Designing a minibinder against the ClpS domain of Emiliania huxleyi

The target was a protein from the alga Emiliania huxleyi that contains the core domain of the adaptor ClpS.

Target sequence: MADAMPPRARAPTMDATSSARGELCSVLLMDDGFNMREYVARVLMMVCELSESEADRLMMQAHWEYSSVVGTWERPVAQHICDGLKQAGLHAAIQPESAIQTDSDEPS

Starting binder, 65 residues: SLESVLKMVQAFMSFIFKNKIPVEEMEKDVKLKKDDLKKEVSEKEYKEAKKSLDFFAKSYKKLNQ

Predicted complex (target, then binder):
């Protein structure tokens, strides 16, 4: 069987992006006092297709640091993942890569 | 309370996922859980629990295809 790749033609559903691949976005998981830790980890595994160890680490990071970057995807995929996390009852958001502050001017 | 019901539902769904329950059993277990909740909790609590259970069942099935 030949594995023909479909052409990467501009699809109408991708008009929100200004490039052929679309803008990269990070998905944030934010801590909350409601959801069980084990549940949060399982949602991450299920929605983001993370391994158990990755999901546990990211869940604990959100708990200790109040947020965790779950991953980075092109905007349409990132939005889909974020929506899935929200539908599962988690606090999630996307951040375009251009809006992320990776460095700070903090002393120390 | 709504919080208590949703946490119990979360524990139920986590058990299914952790024990890798086959999709057919998961669907039966989710149906039974929904039937039990409909009798035991308020309409508002049931509505919210059903949303979570339905989303879980769809996502679990998709992941395990």
């Amino acid at each position: 069987m030949a594995d023909a790749m479909p052409p990467r033609a501009r699809a109408p559903t991708m008009d929100a992006t200004s490039s052929a691949r679309g803008e990269l976005c990070s998905v944030l998981l934010m801590d909350d006092g409601f959801n069980m830790r084990e549940y949060v980890a399982r949602v991450l595994m299920m929605v983001c297709e993370l391994s158990e160890s990755e999901a546990d680490r990211l869940m604990m990071q959100a708990h200790w640091e109040y947020s965790s970057v779950v991953g980075t995807w092109e905007r349409p995929v990132a939005q889909h993942i974020c929506d899935g996390l929200k539908q599962a009852g988690l606090h999630a958001a996307i951040q375009p890569e251009s809006a992320i502050q990776t460095d700070s001017d903090e002393p120390s | 309370s709504l919080e208590s019901v949703l946490k119990m539902v979360q524990a139920f769904m986590s058990f299914i996922f952790k024990n890798k329950i086959p999709v057919e059993e998961m669907e039966k277990d989710v149906k039974l859980k929904k039937d039990d909740l409909k009798k035991e909790v308020s309409e508002k609590e049931y509505k919210e629990a059903k949303k979570s259970l339905d989303f879980f069942a769809k996502s679990y099935k998709k992941l395990n295809q």

The site on the target included a loop bearing Phe34, Asn35 and Met36, followed by a helix presenting Glu38, Tyr39, Arg42, Met45, Met46 and Val47. Another helix supplied Gly84, Gln87 and Ala88, with Gly89 in the loop beyond. This surface was largely nonpolar, interspersed with polar and charged groups.

All structures and outcomes here were computed, and none was confirmed by experiment. Each variant was built on, and compared with, the working design, meaning the best so far. At first this was the starting binder, which could not be placed reliably on the target.

1. The edit Q10F replaced a polar amide in the binder's first helix with an aromatic ring. Without a dependable pose, Gln10 had no known partners. The variant was expected to be a weaker binder and was set aside. Its placement was also uncertain, so no particular contact could explain the decline.

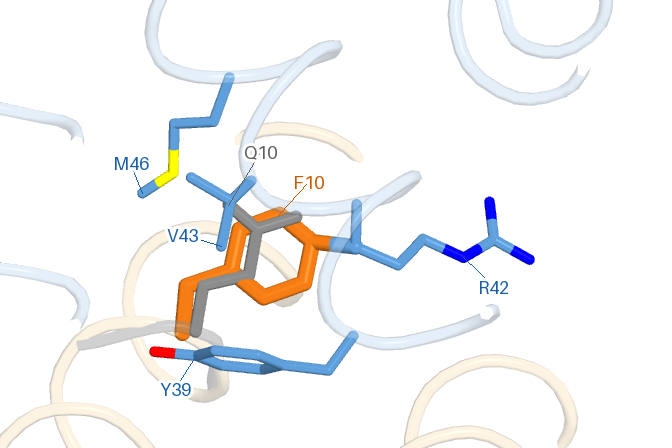
Q10F near target Tyr39, Arg42, Val43 and Met46, with the old binder laid onto the new pose, the old side chain gray, the new one orange and target residues blue. The close-ups each come from a single predicted structure, whose polar contacts are dashed; a bond that most other predictions lack is treated as absent in the text.

2. Further along the first helix, F17E exchanged Phe17, whose contacts were likewise unknown, for glutamate. Weaker binding was predicted, and the edit was dropped. The pose remained unresolved. Trading a large nonpolar ring for a charge may have removed useful packing surface, but that was an inference from chemistry alone.

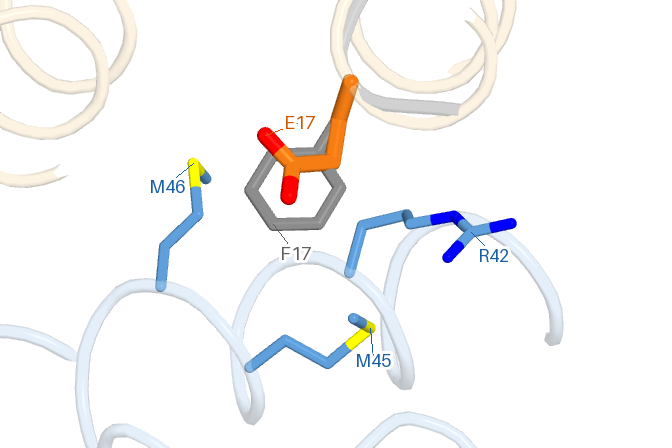
F17E beside target Arg42, Met45 and Met46.

3. Near the end of the binder's third helix, L63I swapped Leu63, with no assignable partners, for its isomer. Expected binding was essentially unchanged, and the working design kept leucine. Moving a branch within a nonpolar side chain did nothing evident to settle the pose.

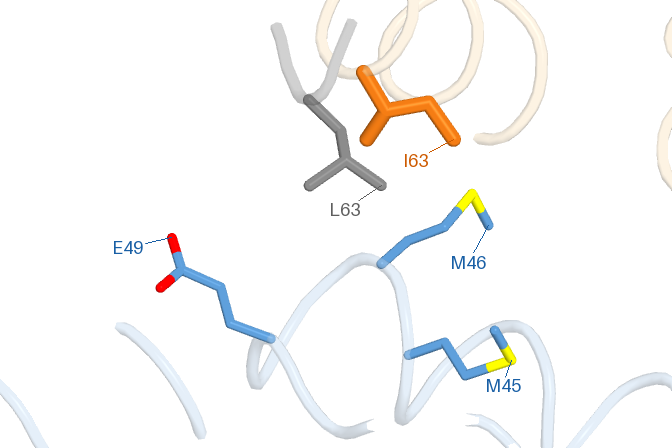
L63I with target Met45, Met46 and Glu49.

4. F55I and L63F together removed a ring from one position in the third helix and added one at another. Neither Phe55 nor Leu63 had established contacts. This variant was expected to be a weaker binder and was discarded. It still lacked a trustworthy pose, and the cost could not be divided between the edits.

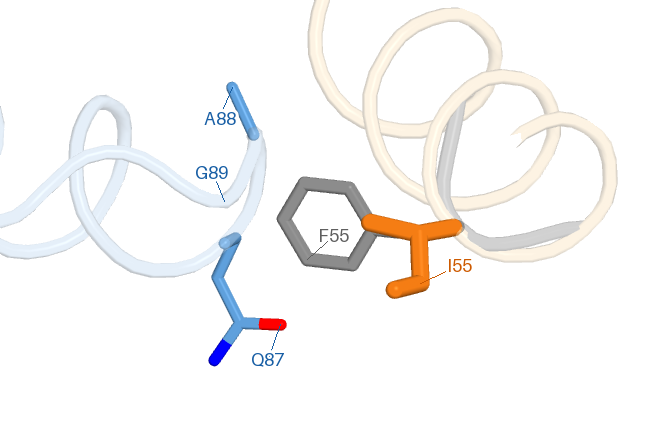
F55I near target Gln87, Ala88 and Gly89, with the old binder laid onto the new pose.

5. S52R put a long, positively charged side chain in the third helix, where Ser52 had no known partners. The prediction was for a stronger binder, and this became the working design. A credible pose now emerged, with Arg52 just grazing target Gln87, Ala88 and Gly89. Arginine's reach may have helped settle the helix there, although such light contact did not fully explain the gain.

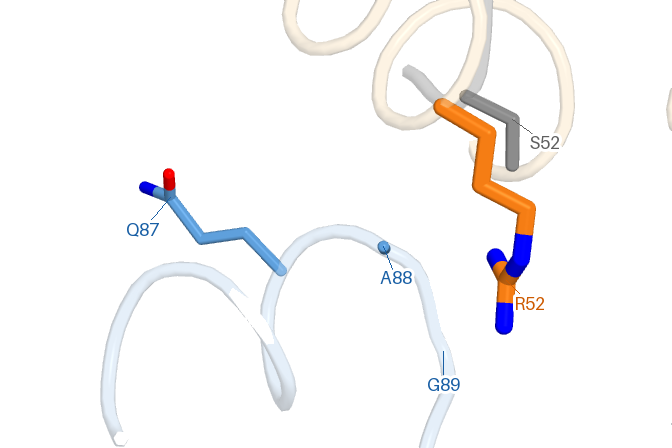
S52R next to target Gln87, Ala88 and Gly89.

6. Q10R was combined with R52A. Binder Gln10 had hydrogen-bonded to target Asn35 and the backbone of Met36 while packing against Asn35 and Tyr39; Arg52 had brushed Gln87, Ala88 and Gly89. A much weaker binder was expected, and both edits were rejected. The pose became unreliable again. Arginine may have been a poor substitute for an amide that both donates and accepts hydrogen bonds, and alanine lacked the reach of Arg52, but their effects were not separated.

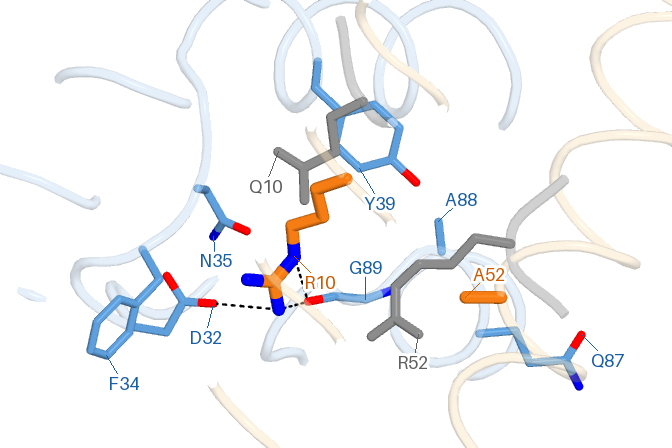
Q10R and R52A with target Asp32, Phe34, Asn35, Tyr39, Gln87, Ala88 and Gly89.

7. K7A shortened Lys7 in the first helix, which had rested against target Phe34. The variant was expected to bind more weakly, so lysine stayed. No dependable pose remained. Lysine offers an aromatic ring both a long hydrocarbon stem and a positive tip, and alanine's methyl group probably could not replace them.

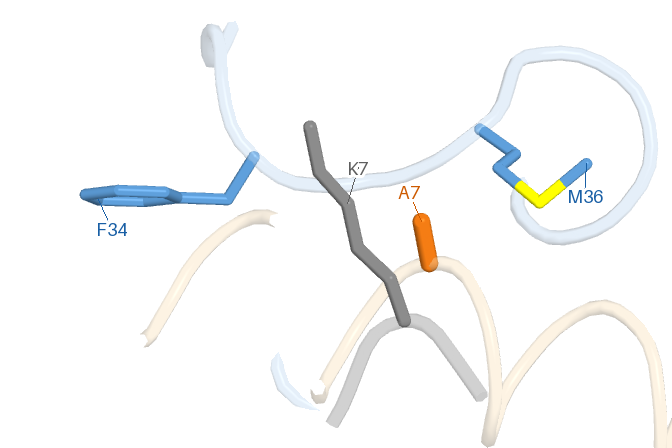
K7A beside target Phe34 and Met36.

8. E3K reversed a charge in the first helix, and F55Y added a hydroxyl in the third. Binder Glu3 had packed against target Phe34, and Phe55 against Val47, Gly84, Gln87 and Ala88. The pair was expected to make a weaker binder and was not kept. The variant could not be placed with confidence, and on this evidence either edit could have been responsible.

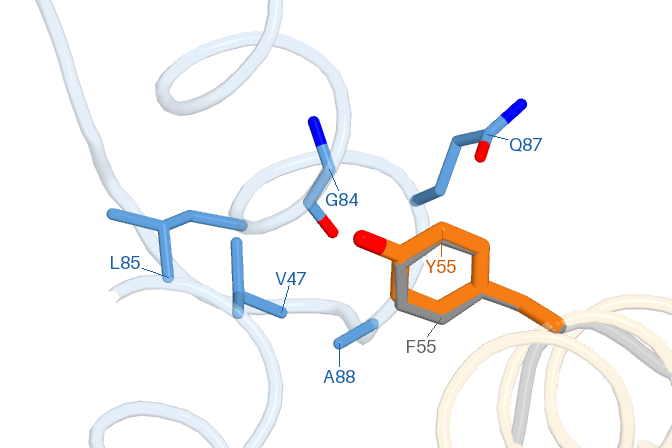
F55Y near target Val47, Gly84, Leu85, Gln87 and Ala88, with the variant laid onto the earlier design's pose.

9. F55Y was then made alone, altering the ring that lay against target Val47, Gly84, Gln87 and Ala88. Predicted binding was again weaker, and Phe55 was retained. The hydroxyl by itself was enough to unsettle the pose, perhaps because this mostly nonpolar patch offered it neither room nor a hydrogen-bond partner. The effect of E3K remained unknown.

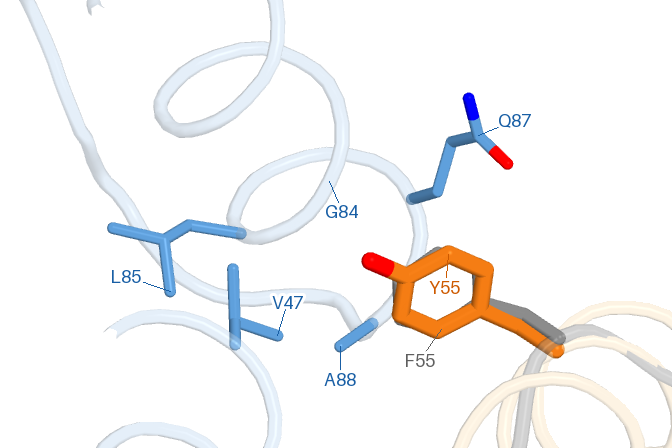
F55Y among target Val47, Gly84, Leu85, Gln87 and Ala88.

10. F55W placed a larger, double ring where Phe55 met the same target patch. This too was expected to be a weaker binder and was dropped. Its pose was uncertain. Together with the tyrosine result, this suggested that the patch suited the size and shape of phenylalanine, rather than aromatic rings in general.

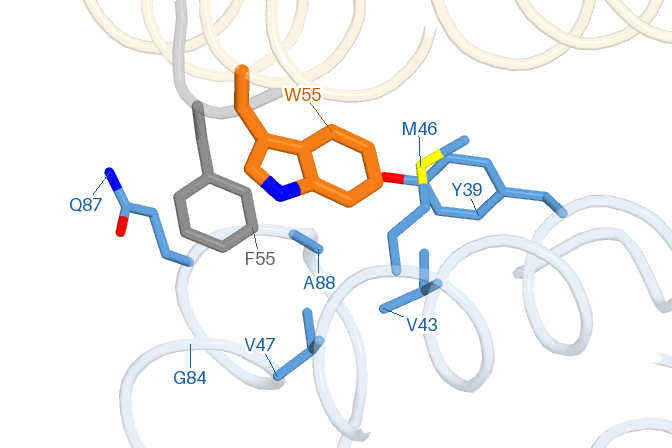
F55W with target Tyr39, Val43, Met46, Val47, Gly84, Gln87 and Ala88.

11. Next door in the third helix, F56Y added a hydroxyl to Phe56, which had packed against target Met46. The expectation was a weaker binder, so the working design stood. The pose was no longer dependable. Methionine packs well with aromatic rings, but burying a hydroxyl nearby may have cost hydrogen bonds to water without replacing them.

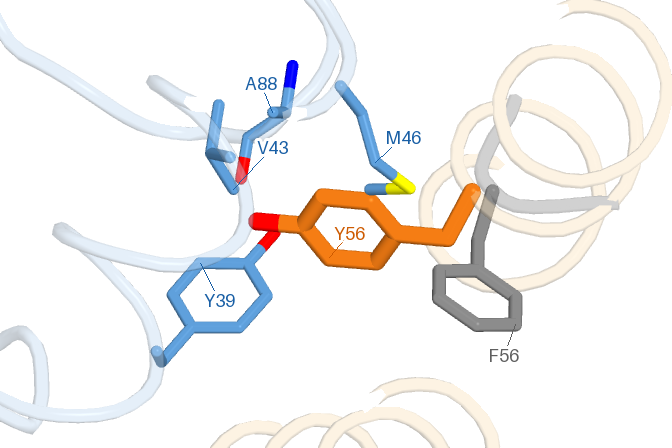
F56Y near target Tyr39, Val43, Met46 and Ala88, with the variant laid onto the earlier design's pose.

12. K7E reversed the charge of Lys7, the binder residue lying against target Phe34. Binding was predicted to weaken, and the edit was abandoned. As with alanine, no reliable pose was found. Both replacements were shorter and lacked a positive charge, so length, charge or both may have mattered.

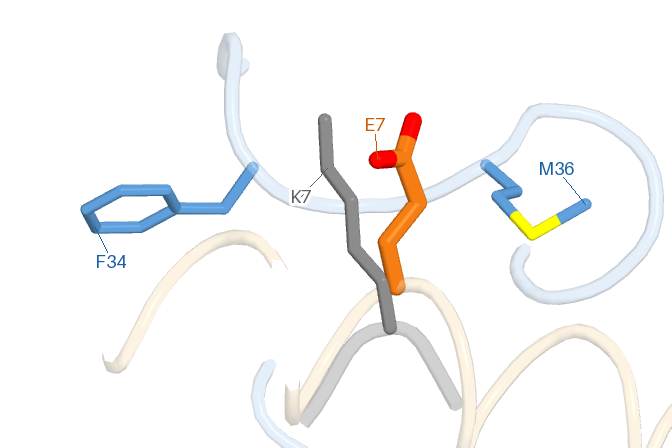
K7E beside target Phe34 and Met36.

13. M13V in the first helix was paired with L63H in the third. Binder Met13 had packed against target Tyr39, and Leu63 against Met46. The variant was expected to be a much stronger binder and became the working design. Val13 and His63 kept those same partners. Elsewhere, binder Arg52 now packed against Ala88, while Gln10 stopped packing against Asn35 but kept its hydrogen bond to it. A compact valine or a flat histidine ring may have let the helices seat better, but the contacts did not explain so large a gain, and neither edit could be credited alone.

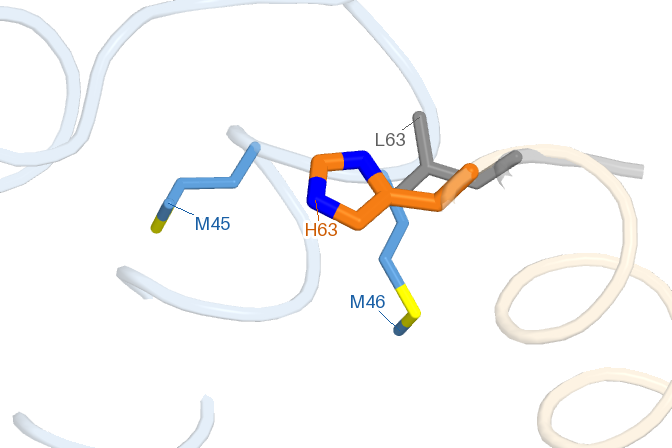
L63H next to target Met45 and Met46.

14. K18R exchanged one positive side chain for another in the first helix, where Lys18 had only just reached target Glu38. A stronger binder was expected, and the edit was carried forward. Arg18 formed a salt bridge with Glu38, and binder Ser14 came to pack against that same glutamate. Since the charge was unchanged, the benefit probably came from arginine's reach and its broad guanidinium group, which pairs well with a carboxylate.

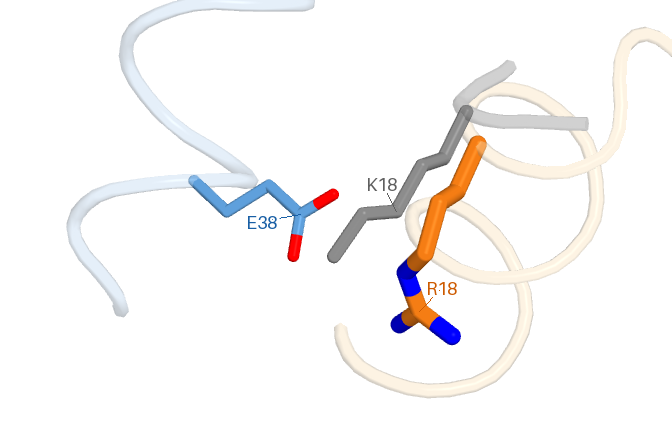
K18R with target Glu38.

15. E3R and V13Y enlarged two residues of the first helix. Glu3 had lain against target Phe34, and Val13 against Tyr39. Expected binding was far weaker, and neither edit was kept. Arg3 and Tyr13 retained those partners, but binder Ser14 lost its packing against Glu38. A bulky tyrosine may have nudged the helix away, though the charge reversal at position 3 could also have contributed.

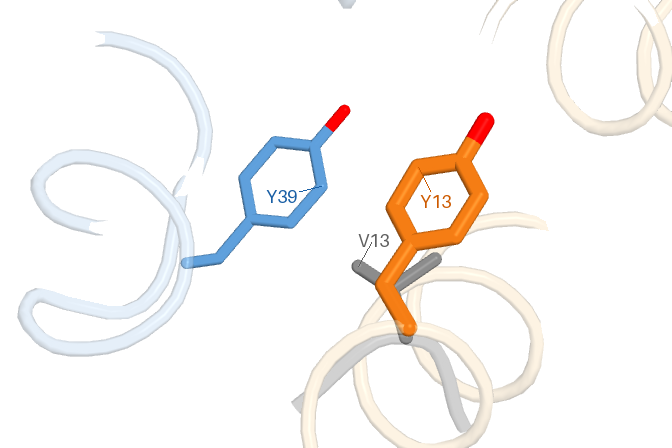
V13Y beside target Tyr39.

16. Y60L replaced Tyr60 of the third helix, which had packed against target Met46, with a smaller aliphatic residue. This variant was expected to be a weaker binder and was set aside. Leu60 still touched Met46, but binder Lys7 no longer packed against Met36. Losing the ring or its hydroxyl may have shifted the fit enough to affect the first helix.

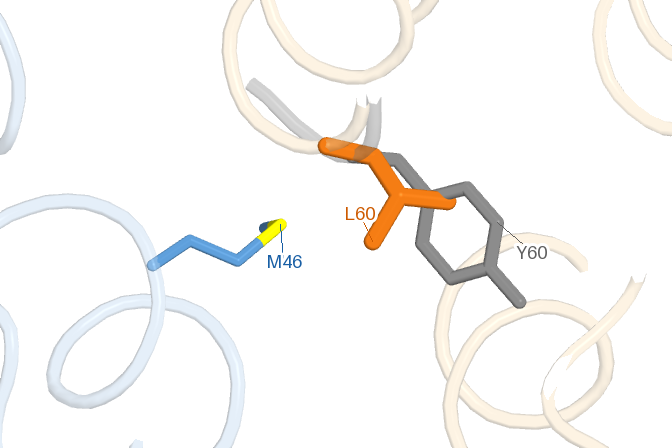
Y60L against target Met46.

17. Q10F returned, this time with F55V. Binder Gln10 had hydrogen-bonded to target Asn35 and the Met36 backbone and packed against Tyr39, while Phe55 had covered Val47, Gly84, Gln87 and Ala88. The prediction was for a far weaker binder, and the pair was rejected. Confidence in the pose was lost. Phenylalanine could not reproduce the amide's hydrogen bonds, and valine probably underfilled the patch, though their shares of the loss were unknown.

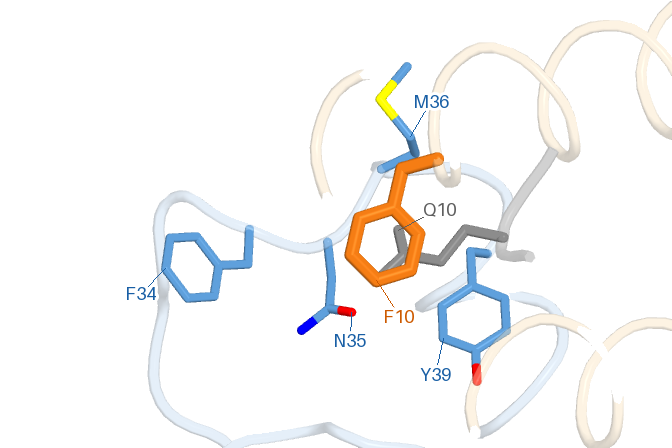
Q10F with target Phe34, Asn35, Met36 and Tyr39.

18. Y60F removed only the hydroxyl from Tyr60, whose partner was target Met46. Expected binding stayed about level, and the working design kept tyrosine. Phe60 packed against Met46 as before. Read alongside the leucine variant, this suggested that the ring mattered here and the hydroxyl was dispensable.

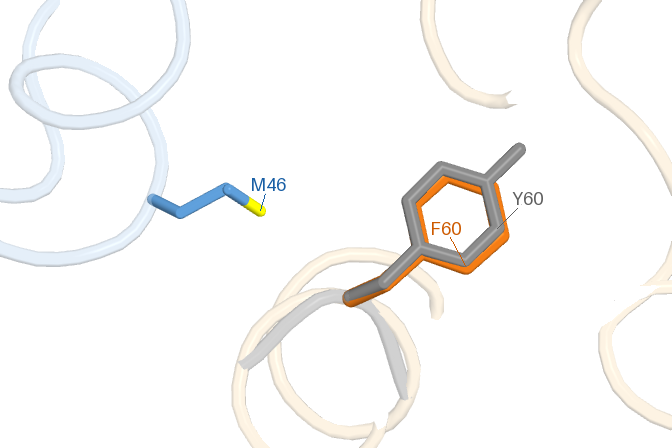
Y60F against target Met46.

The best design overall was variant 14, carrying S52R, M13V, L63H and K18R. It was expected to be a much stronger binder than the start, and its interface was modelled with confidence.

Final binder: SLESVLKMVQAFVSFIFRNKIPVEEMEKDVKLKKDDLKKEVSEKEYKEAKKRLDFFAKSYKKHNQ

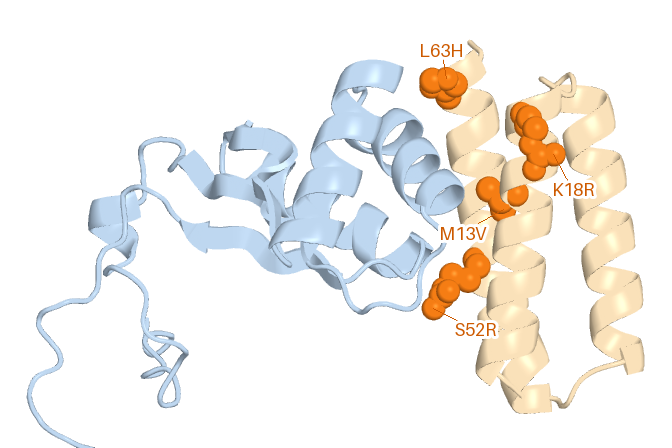
The whole final complex, with the target pale blue, the binder pale orange and side chains that differ from the start shown as orange spheres.

The predictions favored a binder that engaged this target through its first and third helices. In the first, Glu3, Leu6 and a long, positive Lys7 gathered around target Phe34, with Lys7 also hydrogen-bonding to that residue's backbone and packing against Met36. Position 10 favored glutamine, whose amide bonded to target Asn35 and the Met36 backbone. A compact Val13 lay against target Tyr39, and the ring of Phe17 covered Arg42, Met45 and Met46. Position 18 favored arginine for a salt bridge to target Glu38, supported by Ser14.

In the third helix, the predictions favored arginine at 52, reaching target Ala88, and phenylalanine at 55, fitting against Val47, Gly84, Gln87 and Ala88. Binder Phe56, Ser59, Tyr60 and His63 clustered around target Met46, with a plain phenyl ring preferred at 56 and either tyrosine or phenylalanine accepted at 60. Val13 and His63 were supported only as a pair.

The predictions argued against alanine or glutamate at binder position 7, phenylalanine at 10, glutamate at 17, tyrosine at 55 or 56, tryptophan at 55 and leucine at 60. Positive charge at 3, arginine at 10, tyrosine at 13, alanine at 52, smaller side chains at 55 and phenylalanine at 63 were also suspect, though each was tried only alongside another edit.